# Mutations in a nanobody designed against ENY2

The target is transcription and mRNA export factor ENY2 from Pentapetalae.

Target sequence: MKHSVNRPPTPDAAEDQGKEPTLQEIINIKLIESGEKERLMELLRERLIDCGWKDEMKALCRAHVKKKGRTNVTVDDLVHLITPKGRASVPDSVKAELLQRIRTFLMSAAL

Starting nanobody, numbered sequentially along the chain: QVQLVESGGALVQPGGSLRLSCAASGFTFSTDDTRWYRQAPGKEREWVATIRSSGDQTAYEDSVKGRFTISRDDARNTVYLQMNSLKPEDTAVYYCAKDVFDESRGRGTVSWGQGTQVTVSS

A model of the two together, with the target as the first chain:
């Protein structure tokens, strides 16, 4: 029987599947290879500090520690708390700027 | 360009109340969150409260929760901070800040007001 459909994917299985990268994977590779991804990450950091996102996240962490007690909170607890709240708190203006930068980059790279 | 003007700061006794206003004006910008900050002399500026423009989501720093309420009036393009049960520790210059996306330039910025002084003292 030729079908190994019940086997979990492995690196060896990928060579016969002829996998094509998704559009997202292609964009990510282009951003990394050009150095644009690092520039976008630095822009994001700057905007999040400027808009007060960092200050808001710090305040959420302090409140959690105060509520639970310092001996009952780990770094991992804080990361789990902050990750969804941090994503939800990114301003739409910051998202719009990043998307416009990515769009401009991709249009110029296609040339 | 968005311009912000804070008002409503005053001298009040402990236990008193104030309402601060942050009036925005300007053209051709989309805005998002409005935040209140405060800065006491010799201290770092600290975040107080946030209201998102795309909903009624609010957030507060722990020491003001239950005493302060942030709200907005979209018709007047104004955000308010209602401050109740004021304490001497609330004495500070209060600033509002608004996130702004300049669509013509593709840039996000933060617009800040000049601040309004709140003094809580007997």
């Amino acid at each position: 029987m030729k079908h190994s459909v019940n086997r979990p994917p492995t690196p060896d299985a990928a060579e016969d599947q002829g996998k094509e990268p998704t559009l997202q994977e292609i964009i990510n590779i282009k951003l990394i290879e050009s150095g644009e991804k690092e520039r976008l990450m630095e822009l994001l950091r700057e905007r999040l500090i400027d808009c007060g996102w960092k200050d808001e996240m710090k305040a959420l962490c302090r409140a959690h520690v105060k509520k639970k007690g310092r001996t009952n909170v780990t770094v991992d607890d804080l990361v789990h708390l902050i990750t969804p709240k941090g994503r939800a708190s990114v301003p739409d203006s910051v998202k719009a700027e990043l998307l416009q930068r990515i769009r401009t980059f991709l249009m110029s790279a296609a040339l | 360009q968005v311009q912000l003007v804070e008002s409503g700061g005053a001298l009040v006794q402990p236990g008193g109340s104030l309402r601060l206003s942050c009036a925005a004006s300007g053209f051709t910008f989309s805005t998002d969150d409005t935040r209140w900050y405060r800065q006491a002399p010799g201290k770092e500026r600290e975040w107080v409260a946030t209201i998102r423009s795309s909903g009624d989501q609010t957030a507060y720093e722990d020491s003001v929760k239950g005493r302060f309420t942030i709200s907005r009036d979209d018709a007047r393009n104004t955000v308010y901070l209602q401050m109740n049960s004021l304490k001497p520790e609330d004495t500070a210059v209060y600033y509002c800040a608004k996130d702004v996306f300049d669509e013509s330039r593709g840039r996000g910025t933060v617009s800040w007001g000049q601040g309004t002084q709140v003094t809580v003292s007997s």

All structures and binding outcomes described here are computational predictions, and none has been measured.

Design 1. The nanobody mutations Phe29Ser and Arg107Leu together appear inconsequential for predicted binding. Position 29 in CDR1 has no stable target contact with either side chain, and position 107 in CDR3 only grazes target Glu97 before and after. Binder Phe101 and Glu103 gain contacts with target Gln100, without net benefit. The starting design remains the parent.

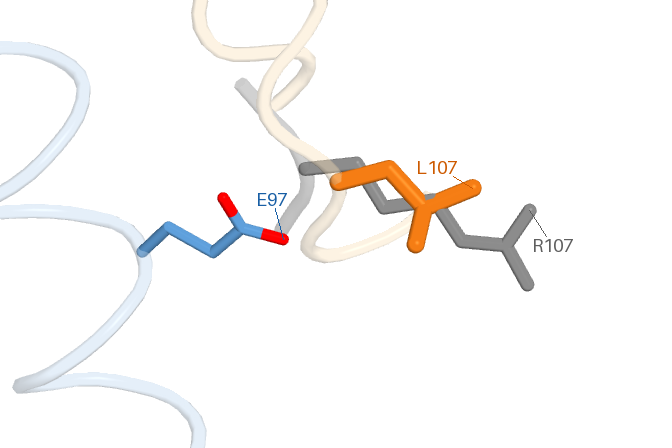
Arg107Leu near target Glu97, with the old side chain in gray, the new one in orange and the target in blue. In every panel, a dashed line is a polar contact in that particular model; the text follows the consensus of the predictions, so the two can differ.

Design 2. Consider Asp32Ile with Asp99Val. The pair is predicted to hurt binding severely. In the parent, both aspartates rest against target Pro91, and binder Asp32 hydrogen-bonds to the backbone of target Asp92 despite their like charges. The mutant cannot be placed reliably on the target. Losing that hydrogen bond may contribute, but the two effects cannot be separated.

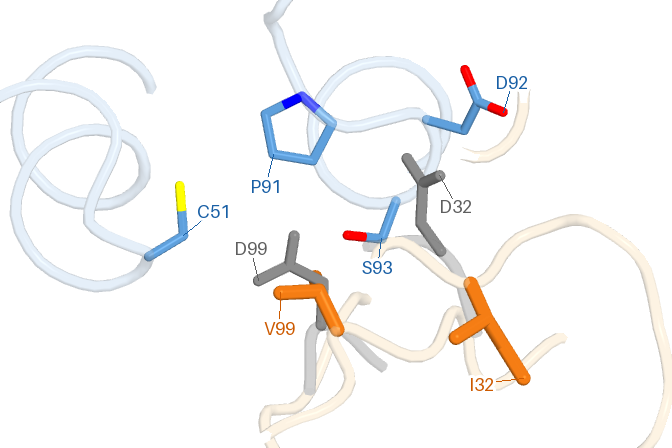
Asp32Ile and Asp99Val with target Cys51, Pro91, Asp92 and Ser93.

Design 3. The binder is changed by Arg107Tyr and Val110Ala. What follows is a large predicted impairment of binding. The parent's Val110 lies against target Asp50 and Cys51, whereas its Arg107 is peripheral. No dependable complex emerges, which could reflect lost packing at 110, added bulk at 107, or both.

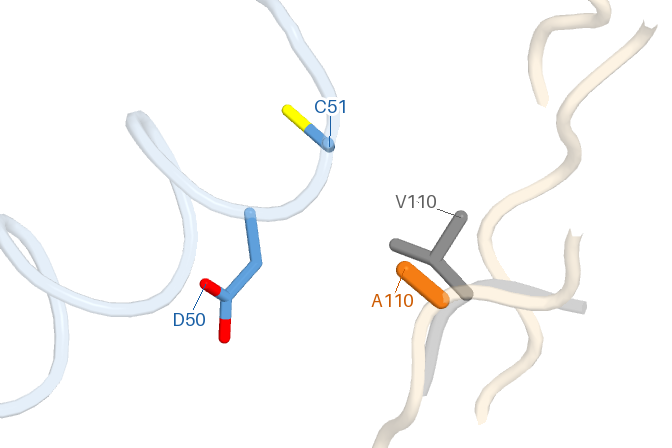
Val110Ala with target Asp50 and Cys51.

Design 4. Phe101Val appears highly detrimental to predicted binding. The parent's CDR3 phenylalanine covers Ser93, Ala96 and Glu97 on a target helix, and the mutant has no well-defined binding mode. Valine is probably too short to span this surface.

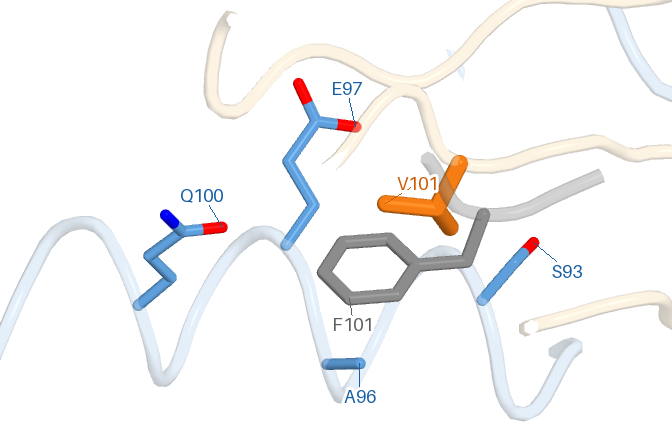
Phe101Val with target Ser93, Ala96, Glu97 and Gln100.

Design 5. Consider Asp99Tyr. It is predicted to help binding greatly. Where the CDR3 aspartate contacts only target Pro91, tyrosine packs against target Arg47, Cys51, Ser93 and Val94 and hydrogen-bonds to Arg47 and Glu97. The ring plausibly fills space between two target helices while its hydroxyl reaches their charged side chains. Elsewhere, binder Tyr37 gains a hydrogen bond to target Asp55, binder Phe101 and Glu103 engage target Gln100, and binder Val110 loses contact with target Cys51. This design becomes the parent.

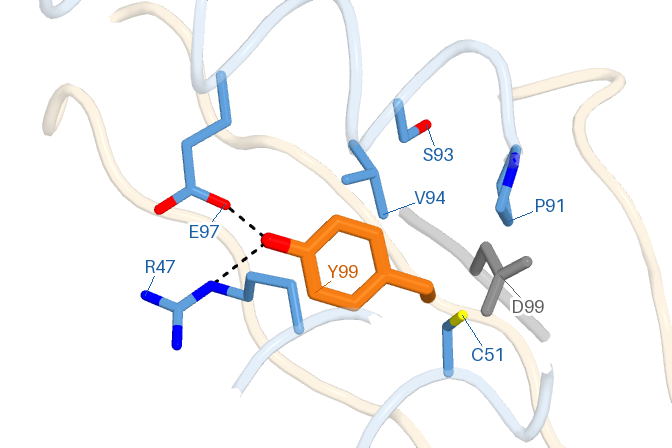
Asp99Tyr with target Arg47, Cys51, Pro91, Ser93, Val94 and Glu97.

Design 6. The binder is changed by Arg52Ser, and a large impairment of binding is predicted. In the parent, this CDR2 arginine forms a salt bridge with target Glu56, and both packs against and hydrogen-bonds to target Ser89. With serine, no reliable complex is obtained, probably because the short, neutral side chain gives up these contacts and nothing replaces them.

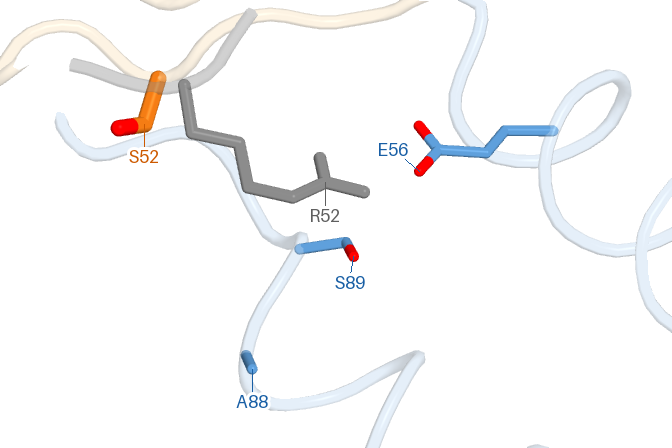
Arg52Ser with target Glu56, Ala88 and Ser89.

Design 7. Asp33Thr appears to matter little for predicted binding. Either CDR1 residue rests against target Pro91, suggesting that this contact needs no charge. Target Ser89 gains hydrogen bonds from binder Arg35 and loses one from binder Arg52. Design 5 remains the parent.

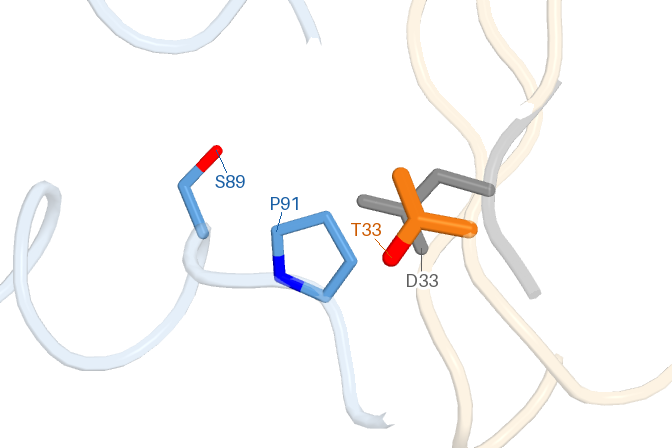
Asp33Thr with target Ser89 and Pro91.

Design 8. The next mutation is Phe101Tyr. It is expected to hurt binding. Tyrosine keeps the packing against target Ser93 and Glu97 but not against Ala96 and Gln100, and the backbone of binder Glu103 loses its hydrogen bond to that glutamine. Accommodating the added hydroxyl may shift the ring on the helix.

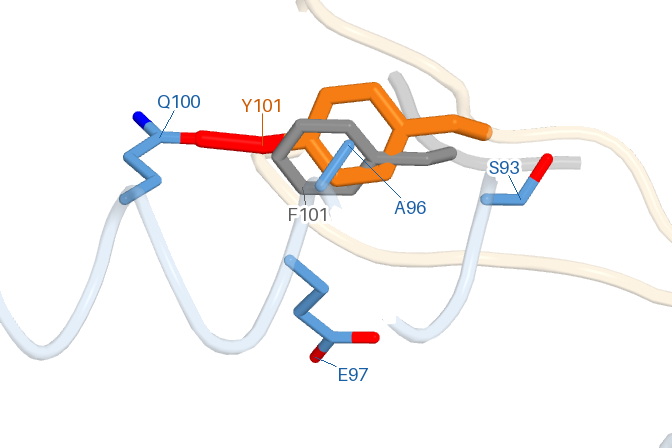
Phe101Tyr with target Ser93, Ala96, Glu97 and Gln100.

Design 9. The binder receives Gly106Tyr, and weaker predicted binding follows. The CDR3 glycine only brushes target Glu97 and Gln100. Tyrosine packs against Gln100, but the backbone hydrogen bond from binder Glu103 to that residue disappears. The bulky ring may gain its contact at the expense of the loop's shape.

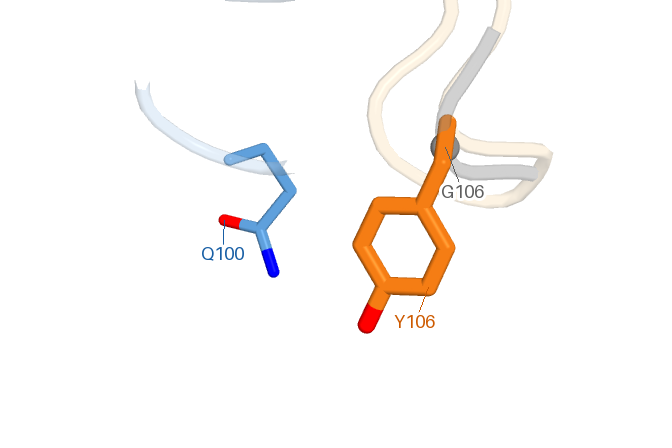
Gly106Tyr with target Gln100.

Design 10. Arg107Asn appears inconsequential for modelled binding. Asparagine, like arginine, makes only marginal contact with target Glu97, so the positive charge seems to contribute little despite the nearby carboxylate. The mutation is not retained.

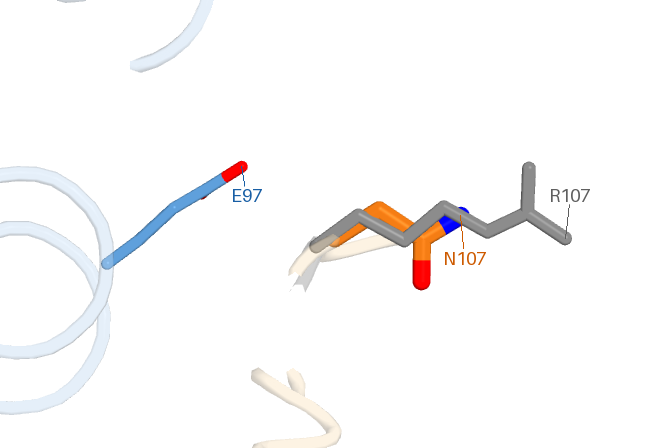
Arg107Asn with target Glu97.

Design 11. Consider Thr50His. It is predicted to weaken binding. Histidine preserves the hydrogen bond from this CDR2 position to target Glu56, and binder Arg52 gains one to the backbone of target Ser89. However, two others are lost, from binder Asp32 to target Ser93 and from binder Ser53 to target Asp92. The larger side chain may alter how the neighboring loops sit.

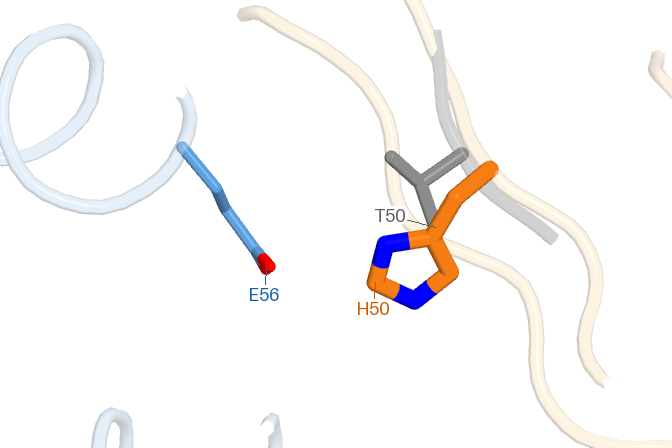
Thr50His with target Glu56.

Design 12. The binder is changed by Arg107Gly. The computed result is impaired binding. The glancing contact with target Glu97 persists, but binder Glu103 loses its backbone hydrogen bond to target Gln100. Because asparagine is tolerated here, added backbone flexibility is a likelier cause than loss of charge.

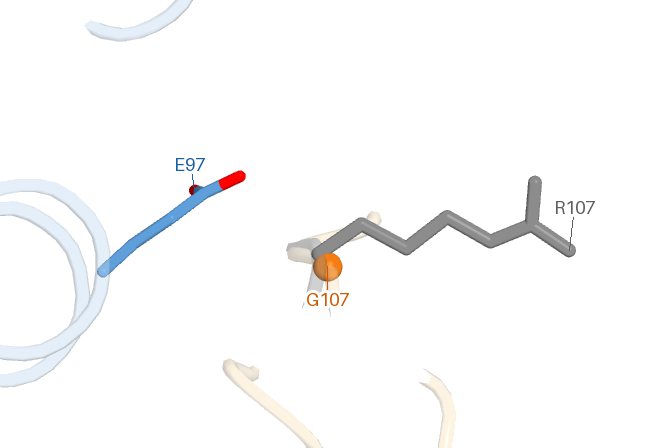
Arg107Gly with target Glu97.

Design 13. Arg107Ser appears neutral for predicted binding. Serine skims target Arg47 as well as Glu97, but like arginine forms no substantial contact. Even a small side chain seems enough to avoid the penalty seen with glycine. Design 5 is still the parent.

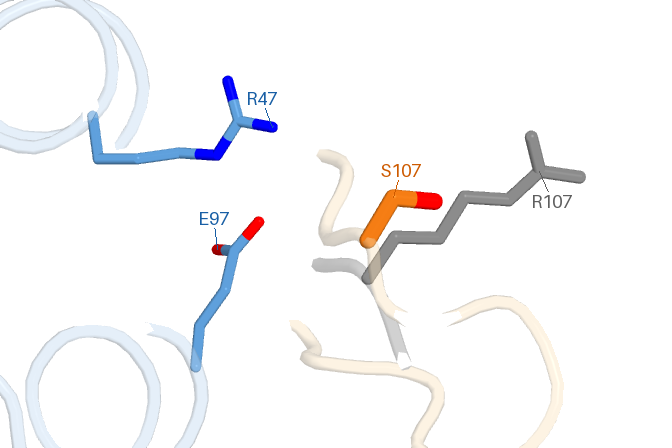
Arg107Ser with target Arg47 and Glu97.

Design 14. Next is Tyr99Lys. It is predicted to hurt binding severely. The parent's tyrosine hydrogen-bonds to target Arg47 and Glu97 and packs between their helices, whereas the lysine variant yields no trustworthy placement. Lysine lacks the flat ring, and its charge may be repelled by target Arg47.

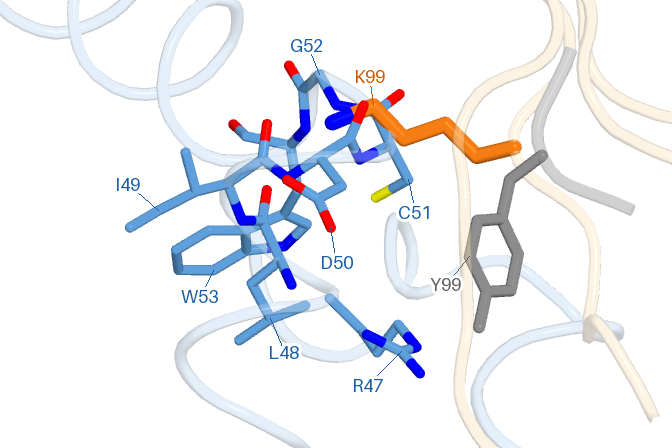
Tyr99Lys laid onto the parent's pose, with target residues Arg47 through Trp53.

Design 15. The binder is changed by Thr109Tyr. What follows is a predicted enhancement of binding. Neither residue at this CDR3 position makes a lasting target contact, although the backbone of binder Tyr99 gains a hydrogen bond to target Ser93. An indirect effect on loop conformation is possible, but direct contacts do not explain the gain. This design becomes the parent.

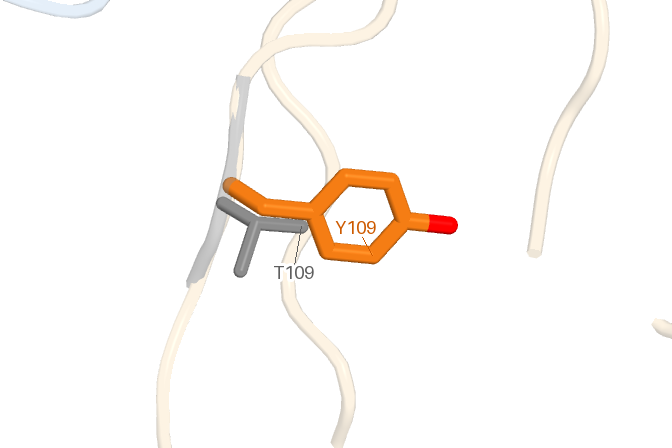
Thr109Tyr, with no target residue close enough to be drawn.

Design 16. Glu103Leu appears strongly detrimental to predicted binding. In this parent the CDR3 glutamate only grazes target Gln100, as does leucine, so the local contact does not account for the drop. The losses lie elsewhere: binder Asp32 and Asp33 no longer pack against target Asp92 and Pro91, respectively, and binder Tyr99 loses its backbone hydrogen bond to target Ser93. The glutamate may help to keep the loops arranged.

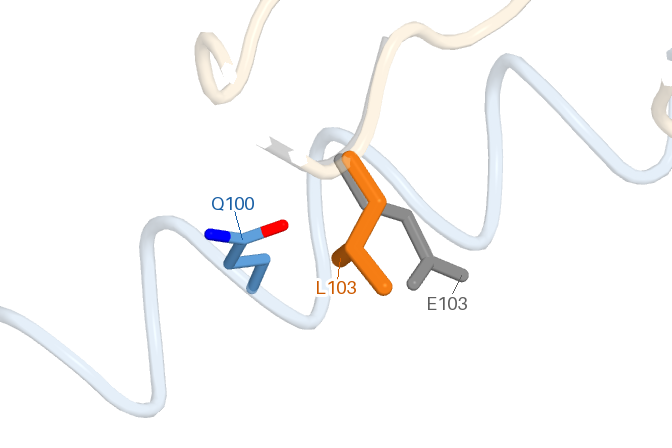
Glu103Leu with target Gln100.

Design 17. Consider Thr50Lys with Val110Lys. Together they are expected to hurt binding. Binder Lys50 replaces threonine's hydrogen bond to target Glu56 with packing and a salt bridge, and hydrogen-bonds to target Ser89. Binder Lys110 keeps valine's packing against target Asp50 and adds a hydrogen bond to its backbone. However, binder Arg52 exchanges its salt bridge with target Glu56 for a hydrogen bond to the backbone of target Ala88, and binder Asp32 stops packing against target Asp92. The new contacts may largely displace existing ones, although neither lysine can be singled out.

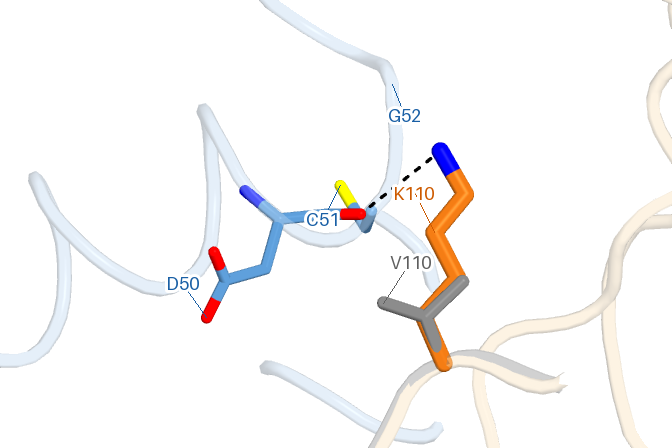
Val110Lys with target Asp50, Cys51 and Gly52.

Design 18. The binder receives Arg52Ser and Gln57Tyr, and stronger predicted binding follows. Position 52 gives up its contacts with target Glu56 and Ser89 and merely brushes Ala88. At position 57, also in CDR2, glutamine scarcely reaches target Ala88, whereas tyrosine hydrogen-bonds to target Glu56 and packs against Glu56, Lys85, Ala88 and Ser89. Binder Arg35, Trp47 and Thr50 gain contacts with target Ser89, Leu60 and Glu56, respectively, while binder Tyr99 loses one with target Asp50. Since Arg52Ser alone is very damaging in design 6, albeit in an earlier parent, the tyrosine probably takes over the arginine's role. Both mutations are retained.

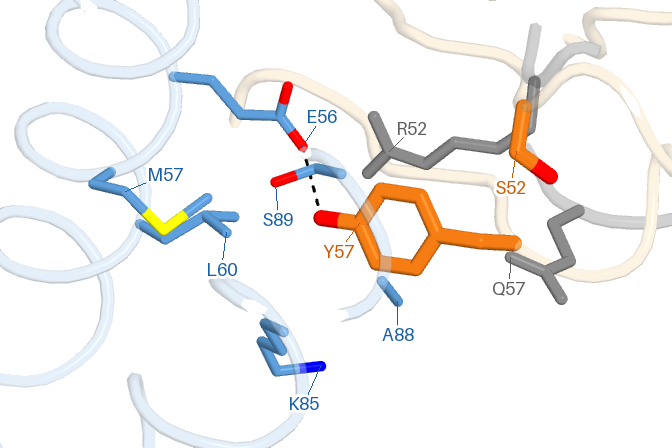
Arg52Ser and Gln57Tyr with target Glu56, Met57, Leu60, Lys85, Ala88 and Ser89.

Design 18 is the best overall and carries Arg52Ser, Gln57Tyr, Asp99Tyr and Thr109Tyr. Its interface is modelled with confidence, and its predicted binding is far better than that of the starting nanobody.

Final sequence: QVQLVESGGALVQPGGSLRLSCAASGFTFSTDDTRWYRQAPGKEREWVATISSSGDYTAYEDSVKGRFTISRDDARNTVYLQMNSLKPEDTAVYYCAKYVFDESRGRGYVSWGQGTQVTVSS

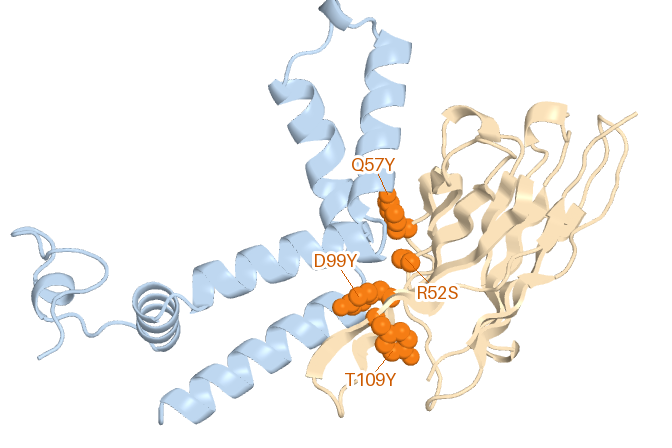
The final complex, with the target in pale blue, the binder in pale orange and the side chains that differ from the start as orange spheres.

Against ENY2, the predictions favor aromatic side chains in CDR3: tyrosine at binder position 99, linking target Arg47 and Glu97, and phenylalanine at 101, lying along the target helix from Ser93 to Gln100. They also favor a CDR2 side chain that spans target Glu56 and Ser89, either Arg52 or, better, Tyr57 paired with Ser52. Around this core, binder Arg35, Trp47 and Thr50 converge on target Glu56, and binder Asp32 hydrogen-bonds to target Asp92 and Ser93. Tyrosine is preferred at binder position 109, apparently for indirect reasons, while position 33 tolerates threonine and position 107 accepts asparagine or serine.

In the binder, the predictions disfavor lysine at 99, valine or tyrosine at 101, histidine at 50, and removal of Arg52 without a replacement for its contacts. The pairs Asp32Ile with Asp99Val, Arg107Tyr with Val110Ala, and Thr50Lys with Val110Lys are also disfavored. Finally, they argue against leucine at 103, tyrosine at 106 and glycine at 107, all CDR3 positions that matter despite having little direct contact with the target.